# Stepwise redesign of a minibinder against a DUF2383 protein

The target is a DUF2383 domain-containing protein from Leeuwenhoekiella, or possibly one domain of it. Its binding site is a largely helical surface, addressed here by a 64-residue minibinder.

Target sequence: MNAENQKLNQELTEALQKLLVKNYDAEKGFIKAMQEIEHTALKGFMQRQAAKRNQFATELDKELHALNARPEDEGSLAADLHRFWIDVKSIVSKDDISSVLEECLRGEKMSAEEYENALESDKFPQHLRTVINNQLSQIYHTIEDLQQLDDIAKLR

Starting binder: SHREARRYGLRLRGEWAERTPGSTDPTDIRIAELLDSVIARVDDTEPATVTLRLQLLEEAMAAR

Here is the predicted structure of the unmutated complex.
């Protein structure tokens, strides 16, 4: 009776942990972009995206705690939480805004793919599917924002 | 606010039209298209994001 629930719980935990790591990586990537961009309003945009991804991580961590009645012994995928966007480049000179925007865009597209892969499984309870879909919808919106900003930046 | 962002977008669009009457330059046309697109989406977009797009467009206009 309980073996199937234990296997489902492990699969849900692993999927949520992957998304959690992706959000911490994205947060760090947006913080690095914020630090490297000289343009004040774009710094603000990057800061807001980092905060959004931290909020996503907080939501997922809450769901992980709800799944793991015995947290320390079973939820041990925490070793993957150190990843971040290493592809975000230093601003080499002046105003290389488009290069930074393109790296952020690539990172967000990778996040969307990870969310899409997670949603291919029908094993998530409806509550978790709602959380993940809401986050994915916002990631798609950020991809649109980044694309439009890059289109404008290239005109400079 | 959305109202403030719309006002900003309409100001830039008017300024661009005044500066580029009848222009066939592809960049002038593209700037006009992007301004129109940003204004059309004001109500569907966070005001801070609209303002950022308009600031970058204003910078592009100034570089021309």
């Amino acid at each position: 009776m309980n073996a199937e629930n234990q296997k489902l719980n492990q699969e849900l935990t692993e999927a949520l942990q992957k998304l959690l790591v992706k959000n911490y990586d994205a947060e760090k990537g947006f913080i690095k972009a914020m630090q490297e961009i000289e343009h004040t309003a774009l710094k603000g945009f990057m800061q807001r995206q980092a905060a959004k991804r931290n909020q996503f991580a907080t939501e997922l961590d809450k769901e992980l705690h709800a799944l793991n009645a015995r947290p320390e012994d079973e939820g041990s995928l925490a070793a993957d939480l150190h990843r971040f966007w290493i592809d975000v480049k230093s601003i080499v000179s002046k105003d290389d805004i488009s290069s930074v925007l393109e790296e952020c865009l690539r990172g967000e597209k990778m996040s969307a793919e990870e969310y899409e892969n997670a949603l291919e499984s029908d094993k998530f309870p409806q509550h978790l599917r709602t959380v993940i879909n809401n986050q994915l919808s916002q990631i798609y919106h950020t991809i649109e924002d980044l694309q439009q900003l890059d289109d404008i930046a290239k005109l400079r | 606010s959305h109202r403030e962002a719309r006002r900003y977008g309409l100001r830039l669009r008017g300024e661009w039209a005044e500066r580029t009457p009848g222009s066939t330059d592809p960049t002038d046309i593209r700037i006009a298209e992007l301004l129109d697109s940003v204004i059309a989406r004001v109500d569907d977009t966070e005001p801070a994001t609209v303002t950022l797009r308009l600031q970058l467009l204003e910078e592009a206009m100034a570089a021309r």

On the target, Ala41, Leu42, Phe45, Leu149, Ile152 and Leu155 provide a hydrophobic surface, accompanied by the polar or charged His39, Arg48, Asp145, Gln148, Asp151 and Arg156. The starting binder meets the site with its second and third helices.

All structures and outcomes here come from computation, and none from experiment. Each candidate is built from the best design so far, called the incumbent, and compared with it.

Candidate 1. The bottom line on binder glutamine 55 to aspartate plus leucine 56 to phenylalanine is poorer predicted binding. Position 55 gives up a marginal contact with target Ala41. The new ring keeps leucine's contact with target His39 and also reaches Ile97, Leu149, Ile152, Ala153 and Arg156, while binder Leu34 loses target Leu155. More contact need not mean a better fit, although neither replacement can be blamed alone. Both are dropped.

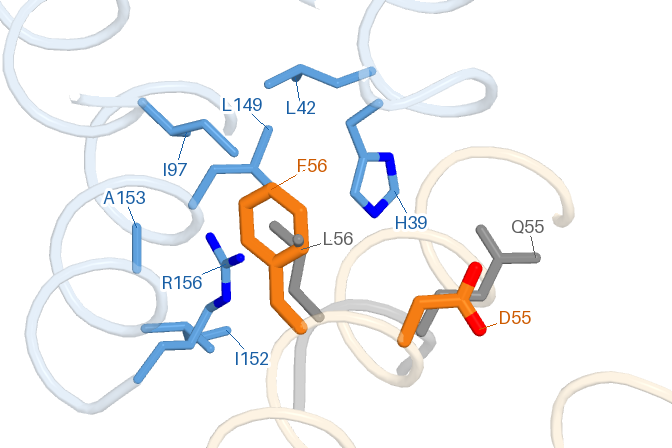
Leucine 56 to phenylalanine and glutamine 55 to aspartate near target His39, Ile152 and Arg156, with old side chains gray, new ones orange and target residues blue. Only one of the repeated predictions is pictured each time, with dashes for its possible hydrogen bonds; some don't hold up in repeat predictions, and the text doesn't count them.

Candidate 2. Glutamate 18 to arginine on the binder leaves predicted binding about flat against the incumbent. Neither side chain makes lasting contact with the target from this first-helix position, which probably explains why reversing the charge matters so little. The incumbent stays.

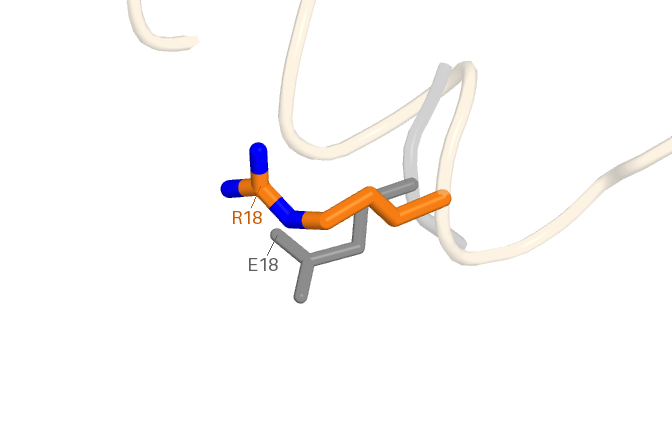
Glutamate 18 to arginine, with no target residue near enough to draw.

Candidate 3. Changing leucine 52 to methionine and leucine 56 to histidine, within the binder's third helix, strongly disfavors predicted binding. In the incumbent, Leu52 rests against target Ala41, Leu42, Phe45 and Leu149, and Leu56 against target His39. The candidate cannot be placed reliably on the target, so disrupted hydrophobic packing is only a plausible explanation. Both leucines remain.

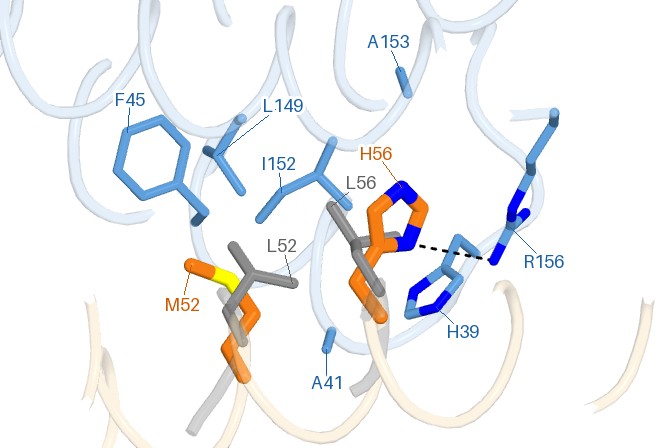
Leucine 52 to methionine and leucine 56 to histidine, with target His39, Phe45, Leu149 and Ile152.

Candidate 4. Predicted binding, given binder glutamate 59 to threonine, drops sharply. The third-helix glutamate hydrogen-bonds to target His39 and forms a salt bridge with target Arg156. Threonine, shorter and uncharged, holds neither. New packing elsewhere, including binder Ile31 on target Leu155, apparently cannot make up the loss, and glutamate is kept.

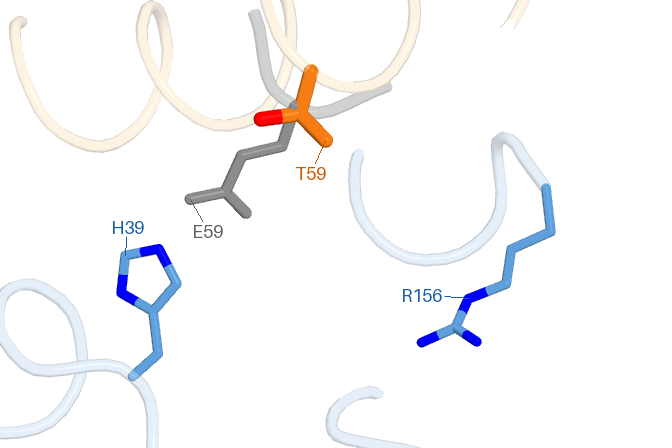
Glutamate 59 to threonine beside target His39 and Arg156.

Candidate 5. Consider binder glutamine 55 to methionine, which makes little difference to predicted binding. Glutamine only grazes target Ala41, whereas methionine packs against it. Alanine offers little surface to bury, perhaps too little to matter. The replacement is not adopted.

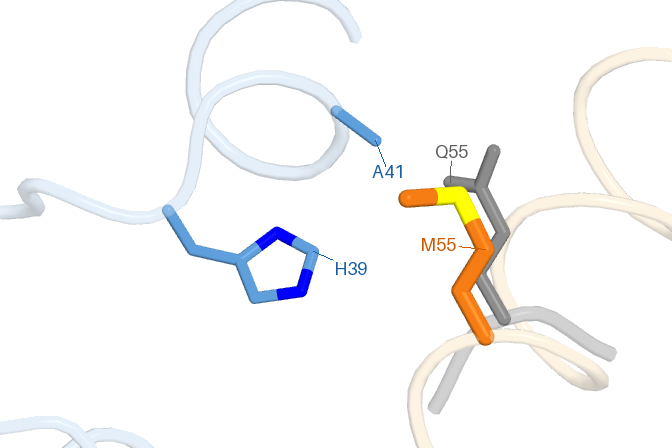
Glutamine 55 to methionine beside target His39 and Ala41.

Candidate 6. The verdict on binder leucine 57 to phenylalanine is weaker predicted binding. Both side chains reach target Ile152 from the third helix, but contacts along the second helix change. Binder Ile31 gains target Leu155, while binder Arg30 and Leu34 lose their packing on target Leu155 and Ile152, respectively. The bulkier ring may displace its neighbors. Leucine stays.

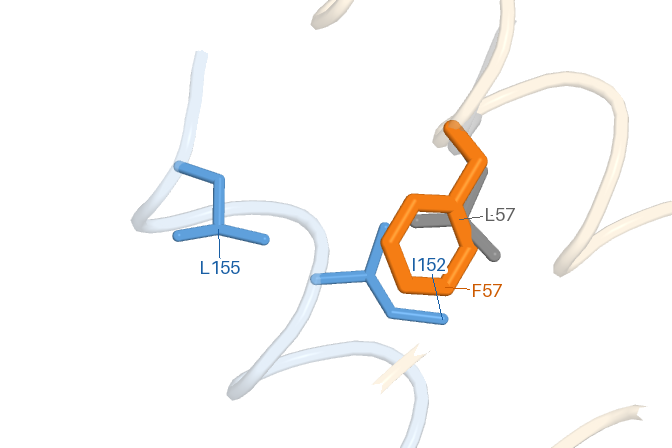
Leucine 57 to phenylalanine with target Ile152 and Leu155.

Candidate 7. Glutamate 59 to histidine on the binder sends predicted binding far below the incumbent's. No dependable bound arrangement emerges. Like threonine, histidine lacks the negative charge that pairs with target Arg156, so both results suggest that the carboxylate matters. The candidate is set aside.

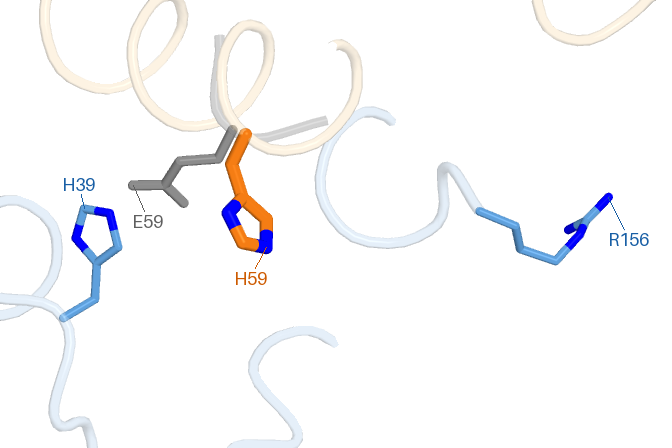
Glutamate 59 to histidine with target His39 and Arg156.

Candidate 8. Changing threonine 49 to arginine and leucine 57 to valine, within the binder's third helix, disfavors predicted binding. Threonine hardly reaches target Asp145, whereas arginine packs against it and forms a salt bridge, but also approaches the positive target Lys52. Valine keeps the contact with target Ile152. Charge repulsion or valine's smaller surface could outweigh the new bridge, and neither replacement is kept.

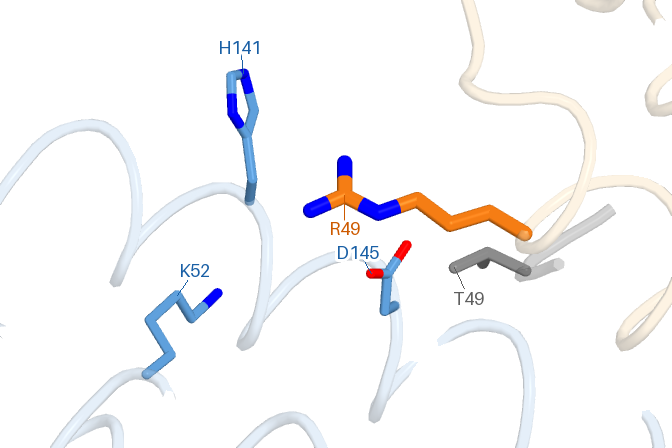
Threonine 49 to arginine with target Lys52, His141 and Asp145.

Candidate 9. Modelled binding, given binder arginine 41 to tyrosine and leucine 52 to arginine, falls steeply. The complex is too uncertain to yield contacts. Binder Arg41, in the second helix, only skims target Gln148, so the likelier cause is a charge introduced where leucine meets a hydrophobic patch. The pair does not prove this, and the incumbent stands.

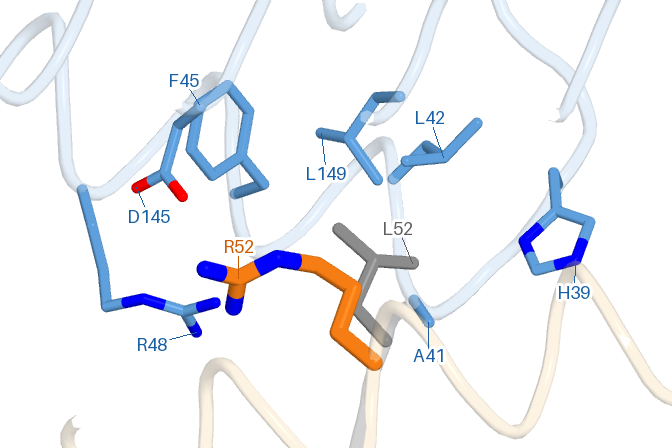
Leucine 52 to arginine among target Ala41, Leu42, Phe45 and Leu149.

Candidate 10. Take binder alanine 48 to glutamate with leucine 52 to methionine. The pair greatly hurts predicted binding. Glutamate turns a glancing contact with target Arg48 into a salt bridge, methionine retains leucine's partners, and binder Leu56 gains target Leu42. These contacts do not explain the loss. Methionine 52 also appears in candidate 3, making it a suspect, though it is not isolated. Both replacements are discarded.

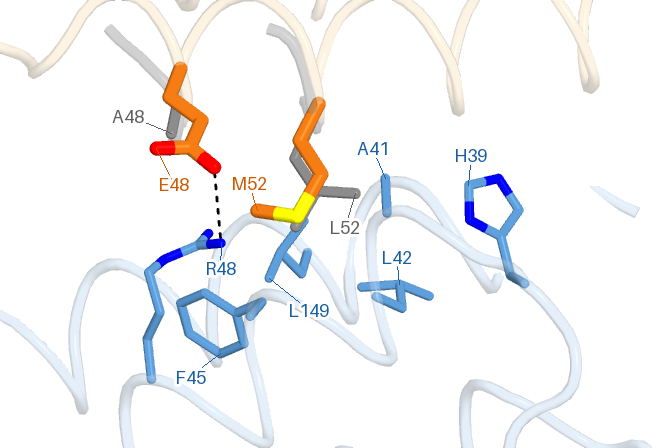
Alanine 48 to glutamate and leucine 52 to methionine, with target Leu42, Phe45, Arg48 and Leu149.

Candidate 11. The bottom line on binder arginine 41 to aspartate plus arginine 64 to glutamine is improved predicted binding. Position 41 loses its faint contact with target Gln148. At the binder's C-terminus, where arginine has no stable partner, glutamine hydrogen-bonds to the backbone of target Leu155. That bond or the reduction in positive charge may help, but the credit belongs to the pair. This candidate becomes the incumbent.

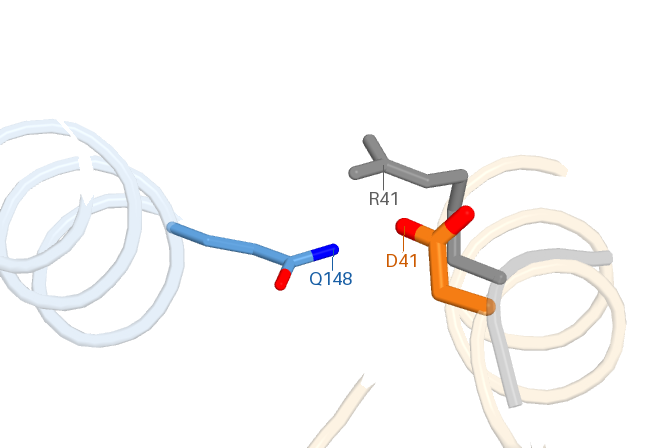
Arginine 41 to aspartate near target Gln148.

Candidate 12. Leucine 57 to tyrosine on the binder puts predicted binding far below that of the new incumbent. Leucine sits against target Ile152, while the tyrosine variant finds no convincing placement. A large ring with a polar tip may be hard to accommodate among these neighbors. Leucine is retained.

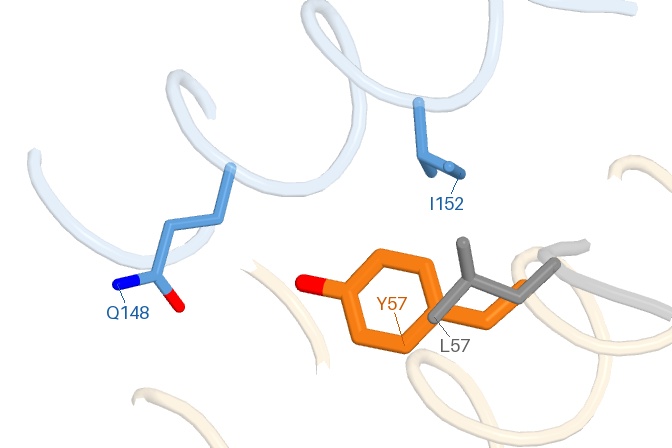
Leucine 57 to tyrosine with target Gln148 and Ile152.

Candidate 13. Arginine 53 to lysine, within the binder's third helix, strongly favors predicted binding. Lysine preserves the salt bridge to target Asp145, the hydrogen bond to Gln148 and the packing on Gln148 and Ile152, and adds packing on target Asp145 and Leu149. Binder Ile31, Leu34 and Thr49 gain target Leu155, Asp151 and Phe45, respectively, although binder Ala60 loses target Arg156. The slimmer side chain may let both helices settle more closely. This candidate takes over as the incumbent.

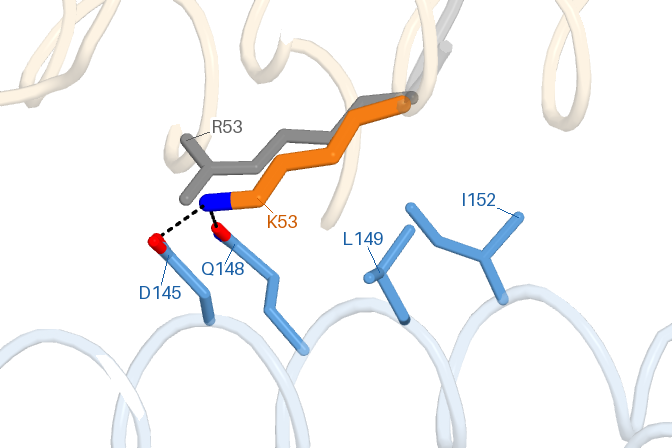
Arginine 53 to lysine with target Asp145, Gln148, Leu149 and Ile152.

Candidate 14. Predicted binding, given binder leucine 52 to tryptophan and glutamate 59 to tyrosine, drops heavily. With no trustworthy model of the complex, the reasons are tentative. Tryptophan may overfill the patch around target Phe45, and tyrosine removes the charge facing target Arg156. Neither is carried forward.

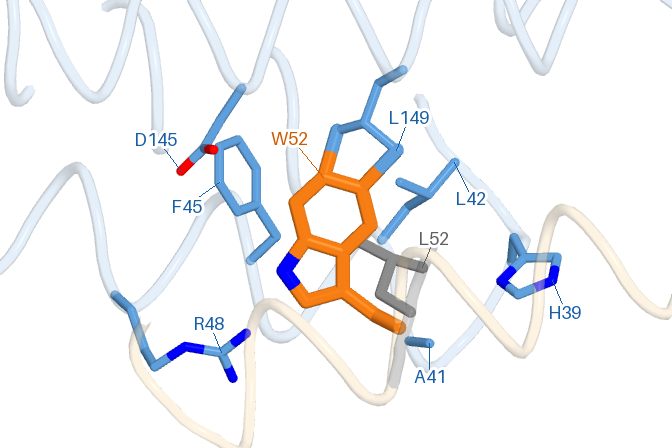
Leucine 52 to tryptophan among target Ala41, Leu42, Phe45 and Leu149.

Candidate 15. Consider binder lysine 53 to methionine with leucine 56 to methionine. Together they leave predicted binding about the same. Position 53 keeps its packing partners but loses its salt bridge and hydrogen bond, while position 56 moves from target His39 to Ile152 and Ala153. Shape may matter more than charge at 53, or the second replacement may offset a loss. The incumbent is unchanged.

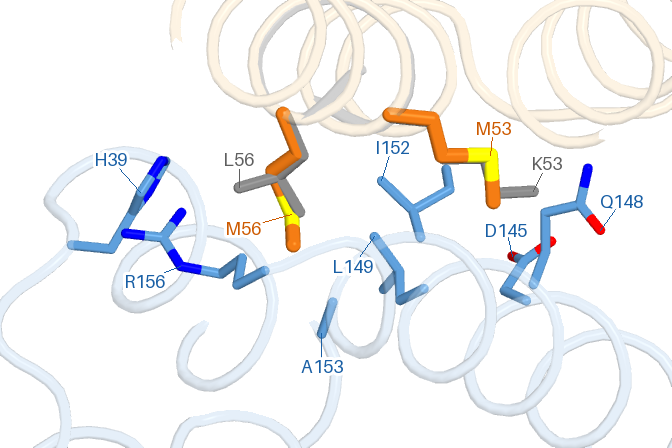
Lysine 53 to methionine and leucine 56 to methionine, with target His39, Asp145, Gln148, Ile152 and Ala153.

Candidate 16. The verdict on binder arginine 30 to glutamine plus leucine 57 to tyrosine is essentially unchanged predicted binding. Position 30, in the second helix, gives up its salt bridge to target Asp151 and its packing on Leu155. Tyrosine meets target Leu155 instead of Ile152, and binder Leu34 loses that leucine. Binder Asp41 gains a hydrogen bond to target Gln148 but nears the like-charged target Glu144. The contrast with candidate 12 suggests that removing arginine makes room for the ring, although binder Lys53 is also new since then. The pair is not adopted.

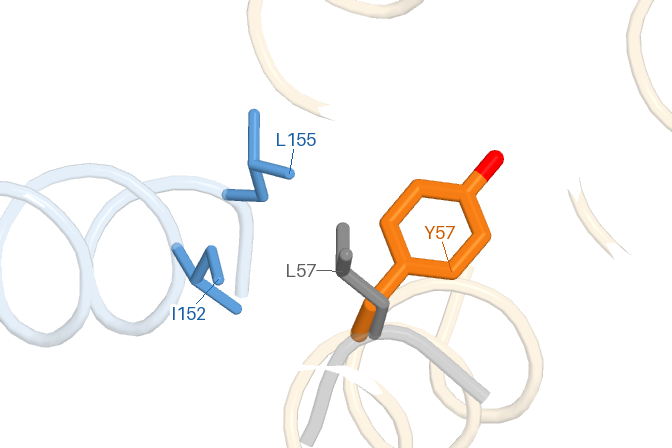
Leucine 57 to tyrosine with target Ile152 and Leu155.

The best design is candidate 13, which carries arginine 41 to aspartate, arginine 53 to lysine and arginine 64 to glutamine. It is predicted to bind far better than the starting binder, and its interface is modelled with confidence.

Final binder: SHREARRYGLRLRGEWAERTPGSTDPTDIRIAELLDSVIADVDDTEPATVTLKLQLLEEAMAAQ

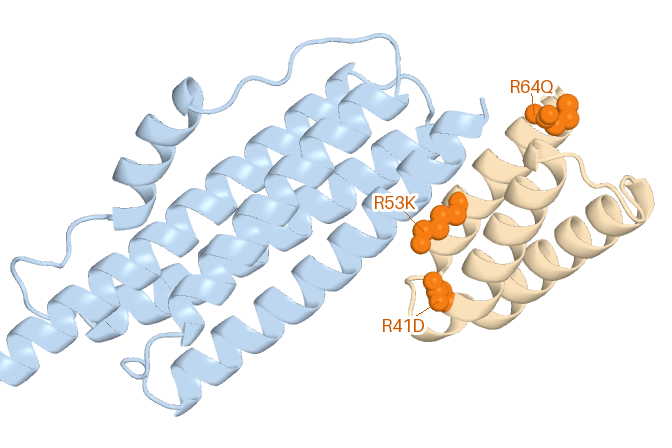
The final complex, with the target pale blue, the binder pale orange and side chains that differ from the start as orange spheres.

The predictions favor a binder whose third helix carries the interface. They favor leucine at 52 against target Ala41, Leu42, Phe45 and Leu149, glutamate at 59 facing target His39 and Arg156, and a slender side chain at 53, where lysine clearly beats arginine. Binder Leu56 and Leu57 cover target His39 and Ile152, while second-helix Arg30, Ile31 and Leu34 gather around target Leu155. Binder Asp41 and Gln64 are favored as a pair.

The predictions argue against removing the acid at binder position 59 and against replacing Leu52, although every replacement there comes with a second change. Aromatic rings at binder position 57 fare poorly on their own and break even in only one combination. An added salt bridge or broader contact does not by itself ensure better predicted binding to this target.